# Substitutions in a nanobody designed against MUS81

Target, the crossover junction endonuclease MUS81 from fabids (possibly a single domain): MTVSDVFSIQLMQVPQVTEEVALAVLDLYPTLLSLARAYSLLESDVAAQEEMLRTQSNNVVNAGASKNIFHLVWGN

Starting nanobody (VHH): QVQLQESGGGLVQAGGSLRLSCAASGRSISDLQLGWFRQAPGKEREFVAAVTRLGIITYNADSVKGRFTISRDNAKNTVSLQMNSLKPEDTAVYYCAAWSYGIRIRGEYDYWGQGTQVTVSS

Predicted starting complex, target first:
Amino acid sequence: MTVSDVFSIQLMQVPQVTEEVALAVLDLYPTLLSLARAYSLLESDVAAQEEMLRTQSNNVVNAGASKNIFHLVWGN
Amino acid sequence: QVQLQESGGGLVQAGGSLRLSCAASGRSISDLQLGWFRQAPGKEREFVAAVTRLGIITYNADSVKGRFTISRDNAKNTVSLQMNSLKPEDTAVYYCAAWSYGIRIRGEYDYWGQGTQVTVSS
Repeated sequence: MTVSDVFSIQLMQVPQVTEEVALAVLDLYPTLLSLARAYSLLESDVAAQEEMLRTQSNNVVNAGASKNIFHLVWGN
Repeated sequence: QVQLQESGGGLVQAGGSLRLSCAASGRSISDLQLGWFRQAPGKEREFVAAVTRLGIITYNADSVKGRFTISRDNAKNTVSLQMNSLKPEDTAVYYCAAWSYGIRIRGEYDYWGQGTQVTVSS
């Protein structure tokens, strides 16, 4: 089991995150740190943060998954 | 450091097809985002297509959507651009580019090729 496998399993615990969605996130951001850093660059723009993964993934990450990942990872 | 070299450019009639290739040397491309840009005379360099490091996500400029397909071959250390239904407006120098972090449609890529000329005659 690789580090990427662990991160993908953790992502799949998020509502609406399927294996396909988790792999697309990993394709963009291989680690939790890299994902969190990307959210931090959007500062407090919650609308942009909620849409970040959806837009960056060319809709492979659907809107619900994008929002749920943001709030679980960064909104806490 | 990676060095990128484009090939496959040339003269083609409108409606035709052409396949560009970009060979990388110096390091593996397996952890890089790869893309194609183009620059026509008197215009700014513009984005054409990109593919993420795992190949799961691809991007195309609206002007080429449905006509151009980017692909990567990590075993051969190459990225390719299949160009179909070519138009005179596609005439430009095409550049291969690579980026290590995130997705870039605009801005600076870390590495650039020298370019290959594509000329589409009417």

The site comprises a helical stretch of the target from L23 to L28 and a second patch around Q56, S57 and N58. CDR2 of the starting nanobody supplies most of the contacts, with T52, R53, L54 and I56 gathered around target D27, while I103 of CDR3 rests on target L28. Residues are numbered sequentially along each chain, not by an antibody scheme.

All structures and effects here come from computation, and none has been measured. Each candidate is made from and compared with the incumbent, the best design so far.

## L54E + G55A + Y59Q

This candidate ranks far lower than the starting design. In the incumbent, binder L54 lies against target D27 and hydrogen bonds to it through the backbone, G55 grazes it, and Y59 covers target Q56 and N58 while bonding to the Q56 backbone. The candidate has no reliable placement on the target, so the loss cannot be traced to any one of these CDR2 changes.

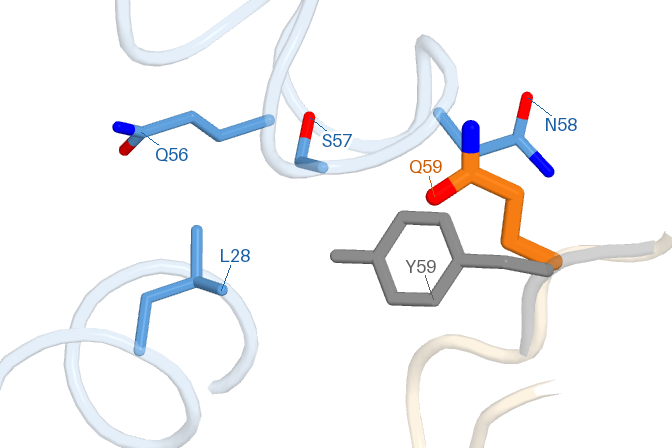
Y59Q laid onto the incumbent's pose near target Q56, S57 and N58, with the old side chain gray, the new one orange and target residues blue. The close-ups each come from a single predicted structure, whose polar contacts are dashed; the text follows the consensus of the predictions, so the two can differ.

## T52S + I56R

The pair is predicted to be damaging. Binder T52 hydrogen bonds to target D27, and I56 sits on target L23, A24 and D27. Serine keeps a hydroxyl and arginine could complement the aspartate, yet the modelled complex is too uncertain to show either interaction. The starting design stays.

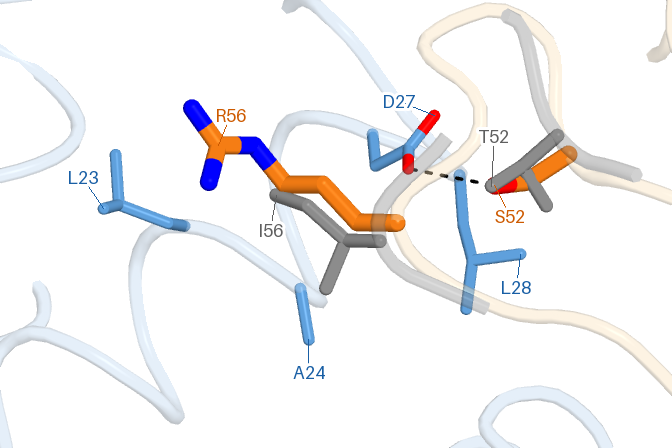
I56R and T52S beside target L23, A24, D27 and L28.

## R53I + I56G + I103L

Computed binding goes down sharply, and no dependable pose remains. Isoleucine cannot make the side-chain hydrogen bond from binder R53 to the backbone of target L26. Glycine removes the side chain covering target L23 and A24, and leucine reshapes the CDR3 contact with target L28. Any of these could contribute.

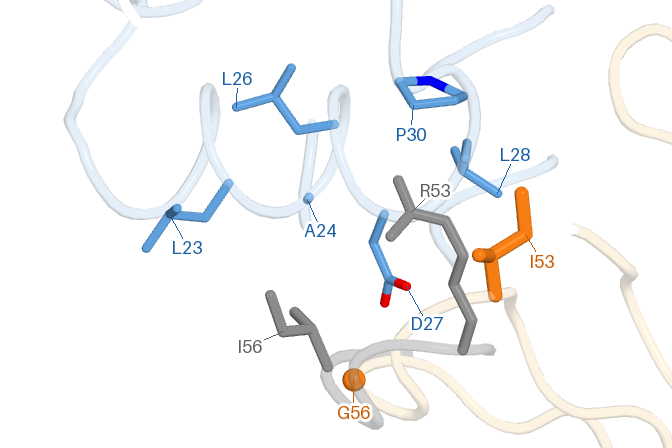
I56G and R53I with target L23, A24, L26, D27, L28 and P30.

## T52S + I56R + Y59Q

This candidate ranks higher and becomes the incumbent. Binder S52 keeps the hydrogen bond to target D27. R56 gives up target A24 but still lies along L23 and D27. Binder Q59 trades the tyrosine's packing for hydrogen bonds to the backbone of both target T55 and Q56. Elsewhere, binder Q33 gains bonds to the backbone of target D27 and L28, and R53 gains one to that of D27.

Only Y59Q separates this candidate from T52S + I56R, so it accounts for the recovery in this background. A flexible amide may suit the exposed target backbone better than a rigid ring. The benefit seems to depend on context, since the first candidate also contains Y59Q.

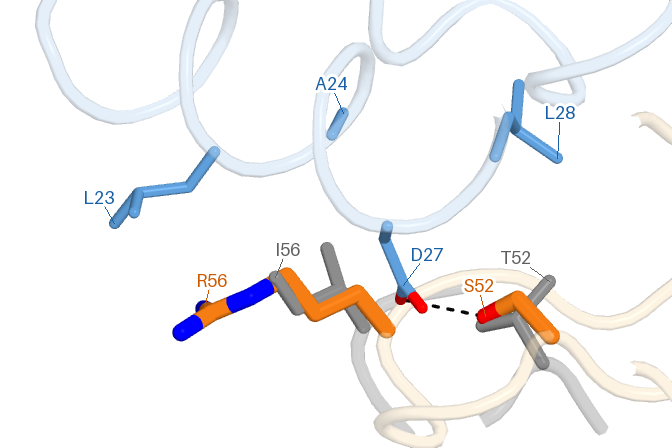
I56R and T52S against target L23, A24, D27 and L28.

## G55A + S100R

These substitutions are predicted to be advantageous, and both are carried forward. Binder position 55 only brushes target D27 before and after, and the same holds for position 100 and target L28. Elsewhere in CDR3, R106 gains contact with target L42 and I105 leaves target Y29. Alanine might stiffen CDR2, or arginine might shift CDR3, but the direct contacts do not explain the gain.

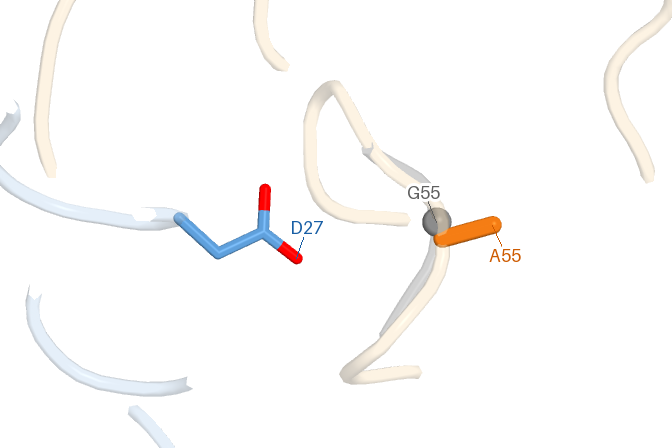
G55A next to target D27.

## S52D + R100K

The result is a much poorer predicted binder, with no trustworthy pose. Binder S52 hydrogen bonds to target D27, and aspartate would replace that hydroxyl with a like charge facing the carboxylate. Repulsion is a plausible cause, although R100K, which keeps a positive charge at the fringe of target L28, is not tested separately.

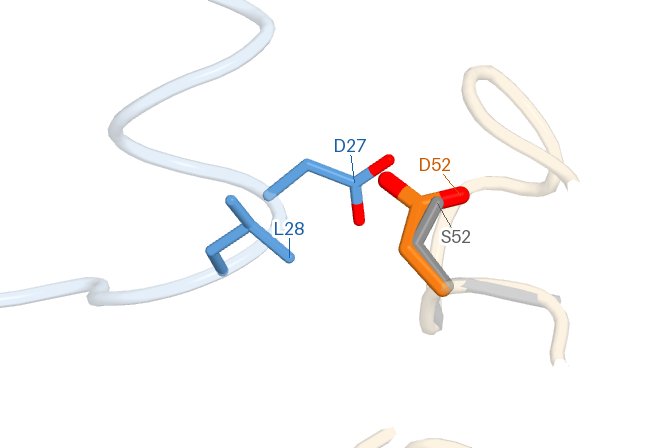
S52D laid onto the incumbent's pose beside target D27 and L28.

## S52A + A55L

This pair ranks far below the incumbent. Alanine removes the binder hydroxyl that bonds to target D27, while leucine adds bulk where A55 only skims that residue. A lost hydrogen bond, crowding, or both could explain why the nanobody can no longer be placed with confidence.

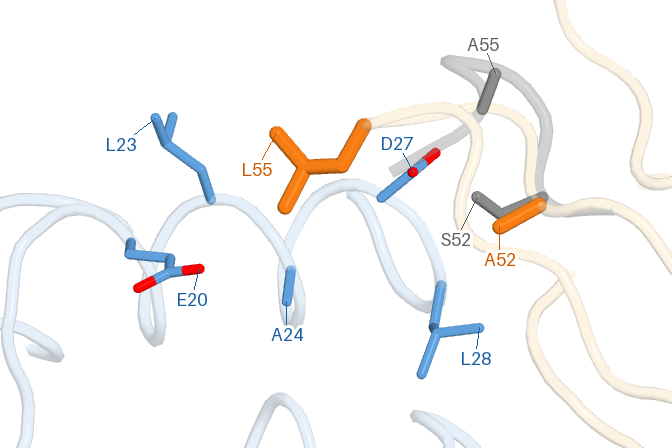
A55L and S52A laid onto the incumbent's pose near target E20, L23, A24, D27 and L28.

## T58M + Y101N + I103L

Computed binding goes down, so the incumbent stays. Binder M58 keeps the backbone hydrogen bond to target N58, an interaction that needs no particular side chain. Binder Y101 spans target Y29, P30 and S34, whereas the smaller asparagine reaches only Y29. L103 loses the isoleucine's contact with target L28 and makes a backbone hydrogen bond to target Q56. Reduced CDR3 packing is a reasonable explanation, though the three effects are not separated.

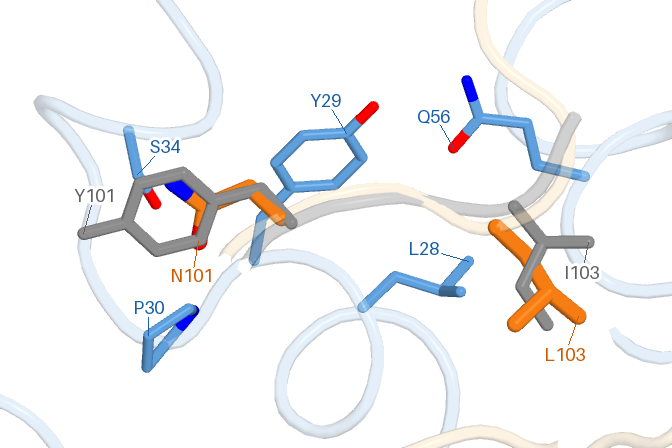
Y101N and I103L with target L28, Y29, P30, S34 and Q56.

## I57K + Q59E + Y101Q

The combination is predicted to be severely damaging and leaves the binding mode unresolved. Lysine brings a charge to the spot where binder I57 nestles against target A24, L28 and S57. Glutamate lacks the amide hydrogens that binder Q59 can offer the backbone of target T55 and Q56. Glutamine at 101 removes the ring lying over target Y29 and P30. Each change could plausibly cost a contact.

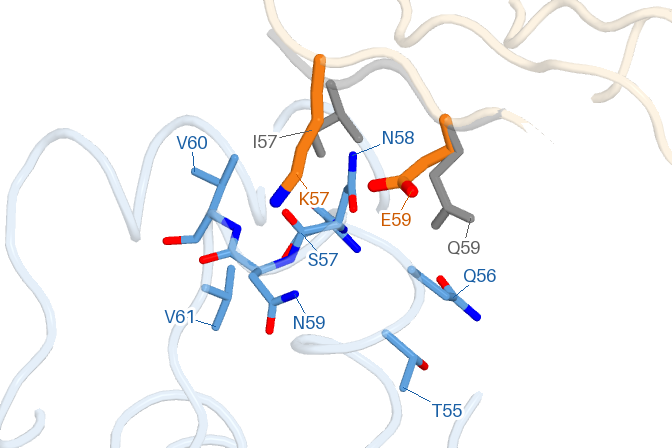
I57K and Q59E laid onto the incumbent's pose along target T55 to V61.

## S52F + L54K + A55E

This candidate ranks much lower, and its position on the target is uncertain. All three binder positions border target D27. Phenylalanine replaces a small hydrogen-bond donor with a large ring, and glutamate adds negative charge nearby. Lysine at 54 could in principle pair with the aspartate, but any such benefit is not enough here.

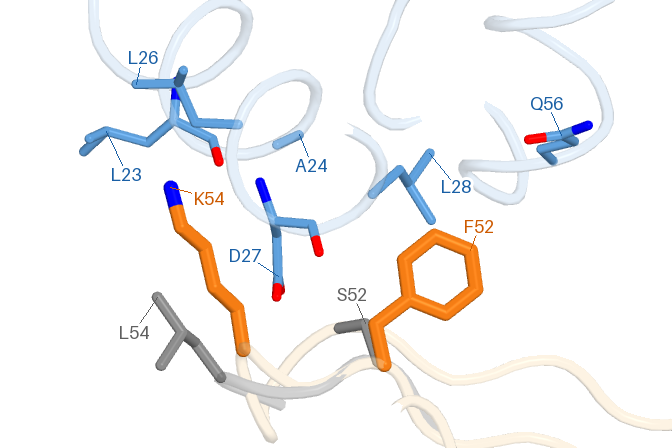
S52F and L54K laid onto the incumbent's pose near target L23, A24, L26, D27 and L28.

## A55K + I57H

Computed binding drops steeply, and no convincing complex emerges. A lysine at binder position 55, close to target D27, looks electrostatically reasonable but is far larger than alanine. Histidine puts a polar ring where binder I57 meets target A24, L28 and S57. Both replacements tried at 57 are more polar than isoleucine, which hints at a preference for an aliphatic side chain.

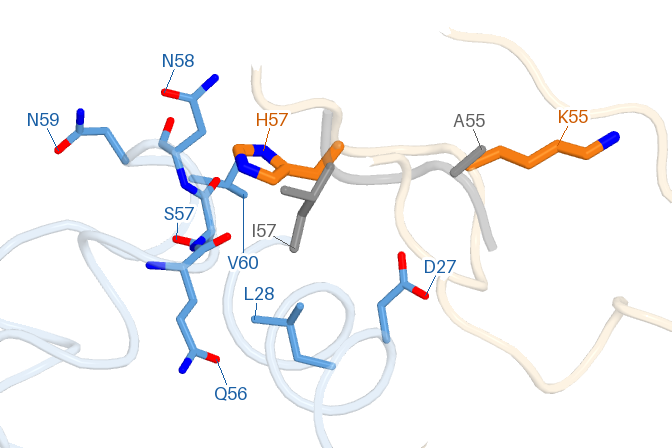
I57H and A55K laid onto the incumbent's pose near target D27, L28, Q56, S57 and N58.

## R56N + R100V + G102F

This is a far poorer predicted binder, with no settled pose. Asparagine shortens the binder side chain lying along target L23 and D27, and valine alters a marginal contact with target L28. Binder G102 forms a backbone-to-backbone hydrogen bond with L28. That close approach may leave no room for phenylalanine.

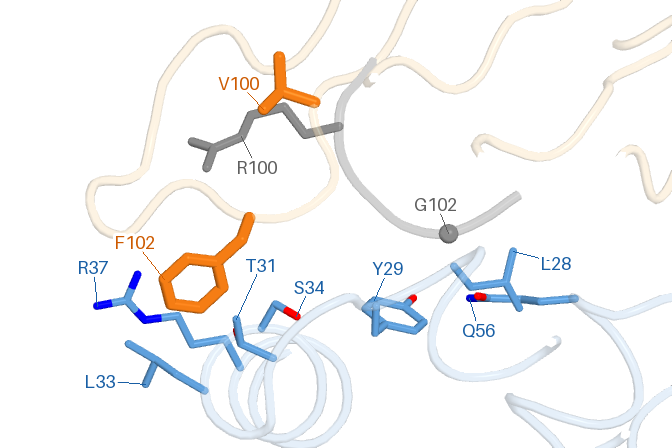
G102F and R100V laid onto the incumbent's pose near target L28, Y29, S34 and Q56.

## Q33M + R56E + T58Q

These substitutions are predicted to be highly damaging, and the model gives no firm placement. Methionine cannot reproduce the hydrogen bonds from binder Q33, in CDR1, to the backbone of target D27 and L28. R56E turns a positive charge beside target D27 into a negative one. Both look more suspect than T58Q, since binder T58 bonds to target N58 through its backbone.

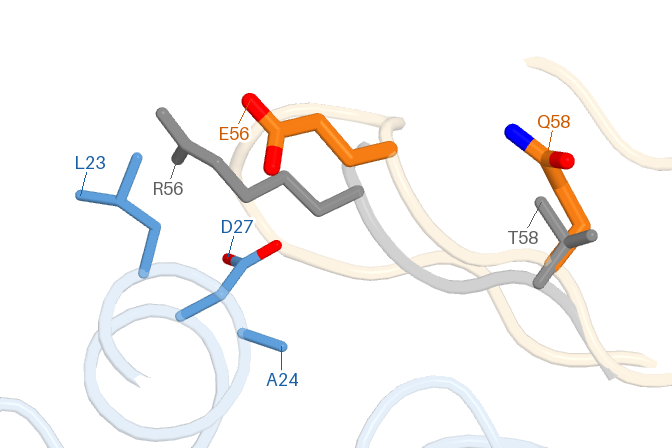
R56E and T58Q laid onto the incumbent's pose near target L23, A24 and D27.

## S52A + G102L + R106M

The candidate ranks far lower and lacks a credible pose. Again the binder loses its hydroxyl for target D27 and gains a side chain at 102, where its backbone meets target L28. Methionine also rules out the salt bridge from binder R106 to target D45, next to its contact with L42. The recurrences point toward positions 52 and 102 without isolating either.

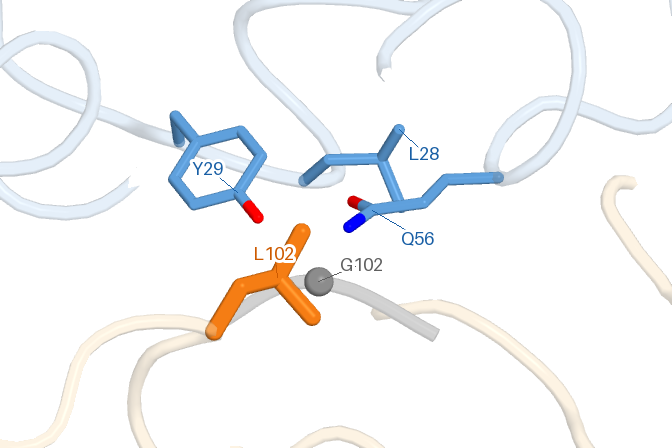
G102L laid onto the incumbent's pose beside target L28, Y29 and Q56.

## L54E + Q59N

Computed binding goes up, and this candidate becomes the incumbent. Binder E54 keeps the leucine's packing and backbone hydrogen bond with target D27. The shorter N59 still bonds to the backbone of target T55 and Q56 and touches N58. Binder R56 gains a salt bridge with D27, while Q33 loses its bond to target L28 and R53 loses its backbone bond to D27.

The salt bridge may underlie the gain, but neither substitution can take sole credit. Glutamate may be acceptable so near an aspartate because the hydrogen bond at position 54 comes from the main chain. L54E and G55A, both in the first candidate, now sit together in an incumbent, so their effects appear to depend on the surrounding residues.

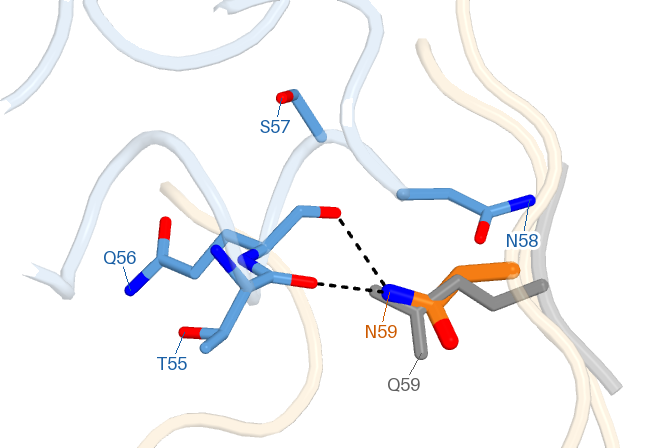
Q59N beside target T55, Q56, S57 and N58.

## E54T + R106K

The pair is predicted to be tolerated, ranking about level with the incumbent, which stays. Binder T54 keeps the existing contacts with target D27 and adds a side-chain hydrogen bond. R106 only grazes target L42 in this incumbent, and lysine makes no consistent contact. Either both effects are small or they offset each other.

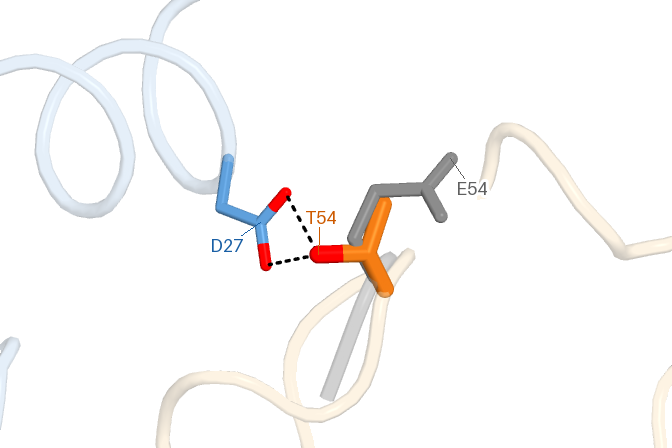
E54T next to target D27.

## E54L + R56I

Restoring these two starting residues gives a poorer predicted binder, and neither is kept. Binder L54 contacts target D27 just as glutamate does. I56 still lies on target L23 and D27 but loses the salt bridge and the backbone hydrogen bond. Binder R53 regains its backbone bond to D27, while S52 packs less on D27 and N59 less on target N58. The contacts suggest that losing arginine matters more, though E54L may contribute.

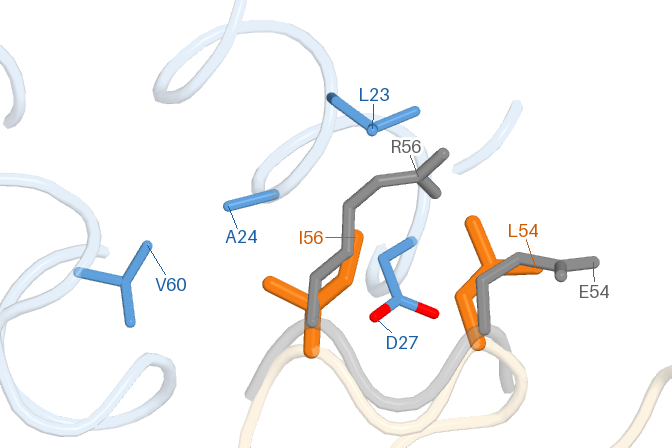
R56I and E54L with target L23, A24, D27 and V60.

## The final design

The best design overall comes from the L54E + Q59N candidate: QVQLQESGGGLVQAGGSLRLSCAASGRSISDLQLGWFRQAPGKEREFVAAVSREARITNNADSVKGRFTISRDNAKNTVSLQMNSLKPEDTAVYYCAAWRYGIRIRGEYDYWGQGTQVTVSS

It differs from the start by T52S + L54E + G55A + I56R + Y59N + S100R. It ranks far higher than the starting nanobody, and its interface is predicted with confidence.

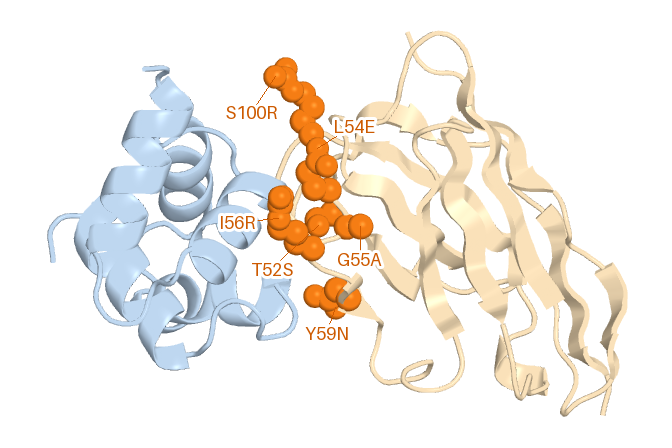
The whole final complex, with the target pale blue, the binder pale orange and the side chains that differ from the start as orange spheres.

## What the predictions favor against MUS81

Target D27 is the hub of the modelled interface, engaged by binder positions 33, 52, 53, 54 and 56. The predictions favor a small hydroxyl at 52 and arginine at 56, which can both pack on target L23 and pair with D27. Binder Q33 adds a bond to the D27 backbone. Position 54 is more permissive, with leucine, glutamate and threonine all keeping the same backbone bond, while 55 appears best kept small.

Around target L28, the favored binder residues are isoleucine at 57 and 103 and glycine at 102, with the Y101 ring covering target Y29, P30 and S34. At the second patch, an amide at binder position 59 suits the backbone of target T55 and Q56, and the main chain at 58 holds target N58.

The predictions disfavor losing the hydroxyl at 52, acids at 52, 56 or 59, bulk at 55 or 102, polar replacements at 57 and loss of the ring at 101. These cautions are inferred from combined substitutions, and any change is best judged together with its neighbors.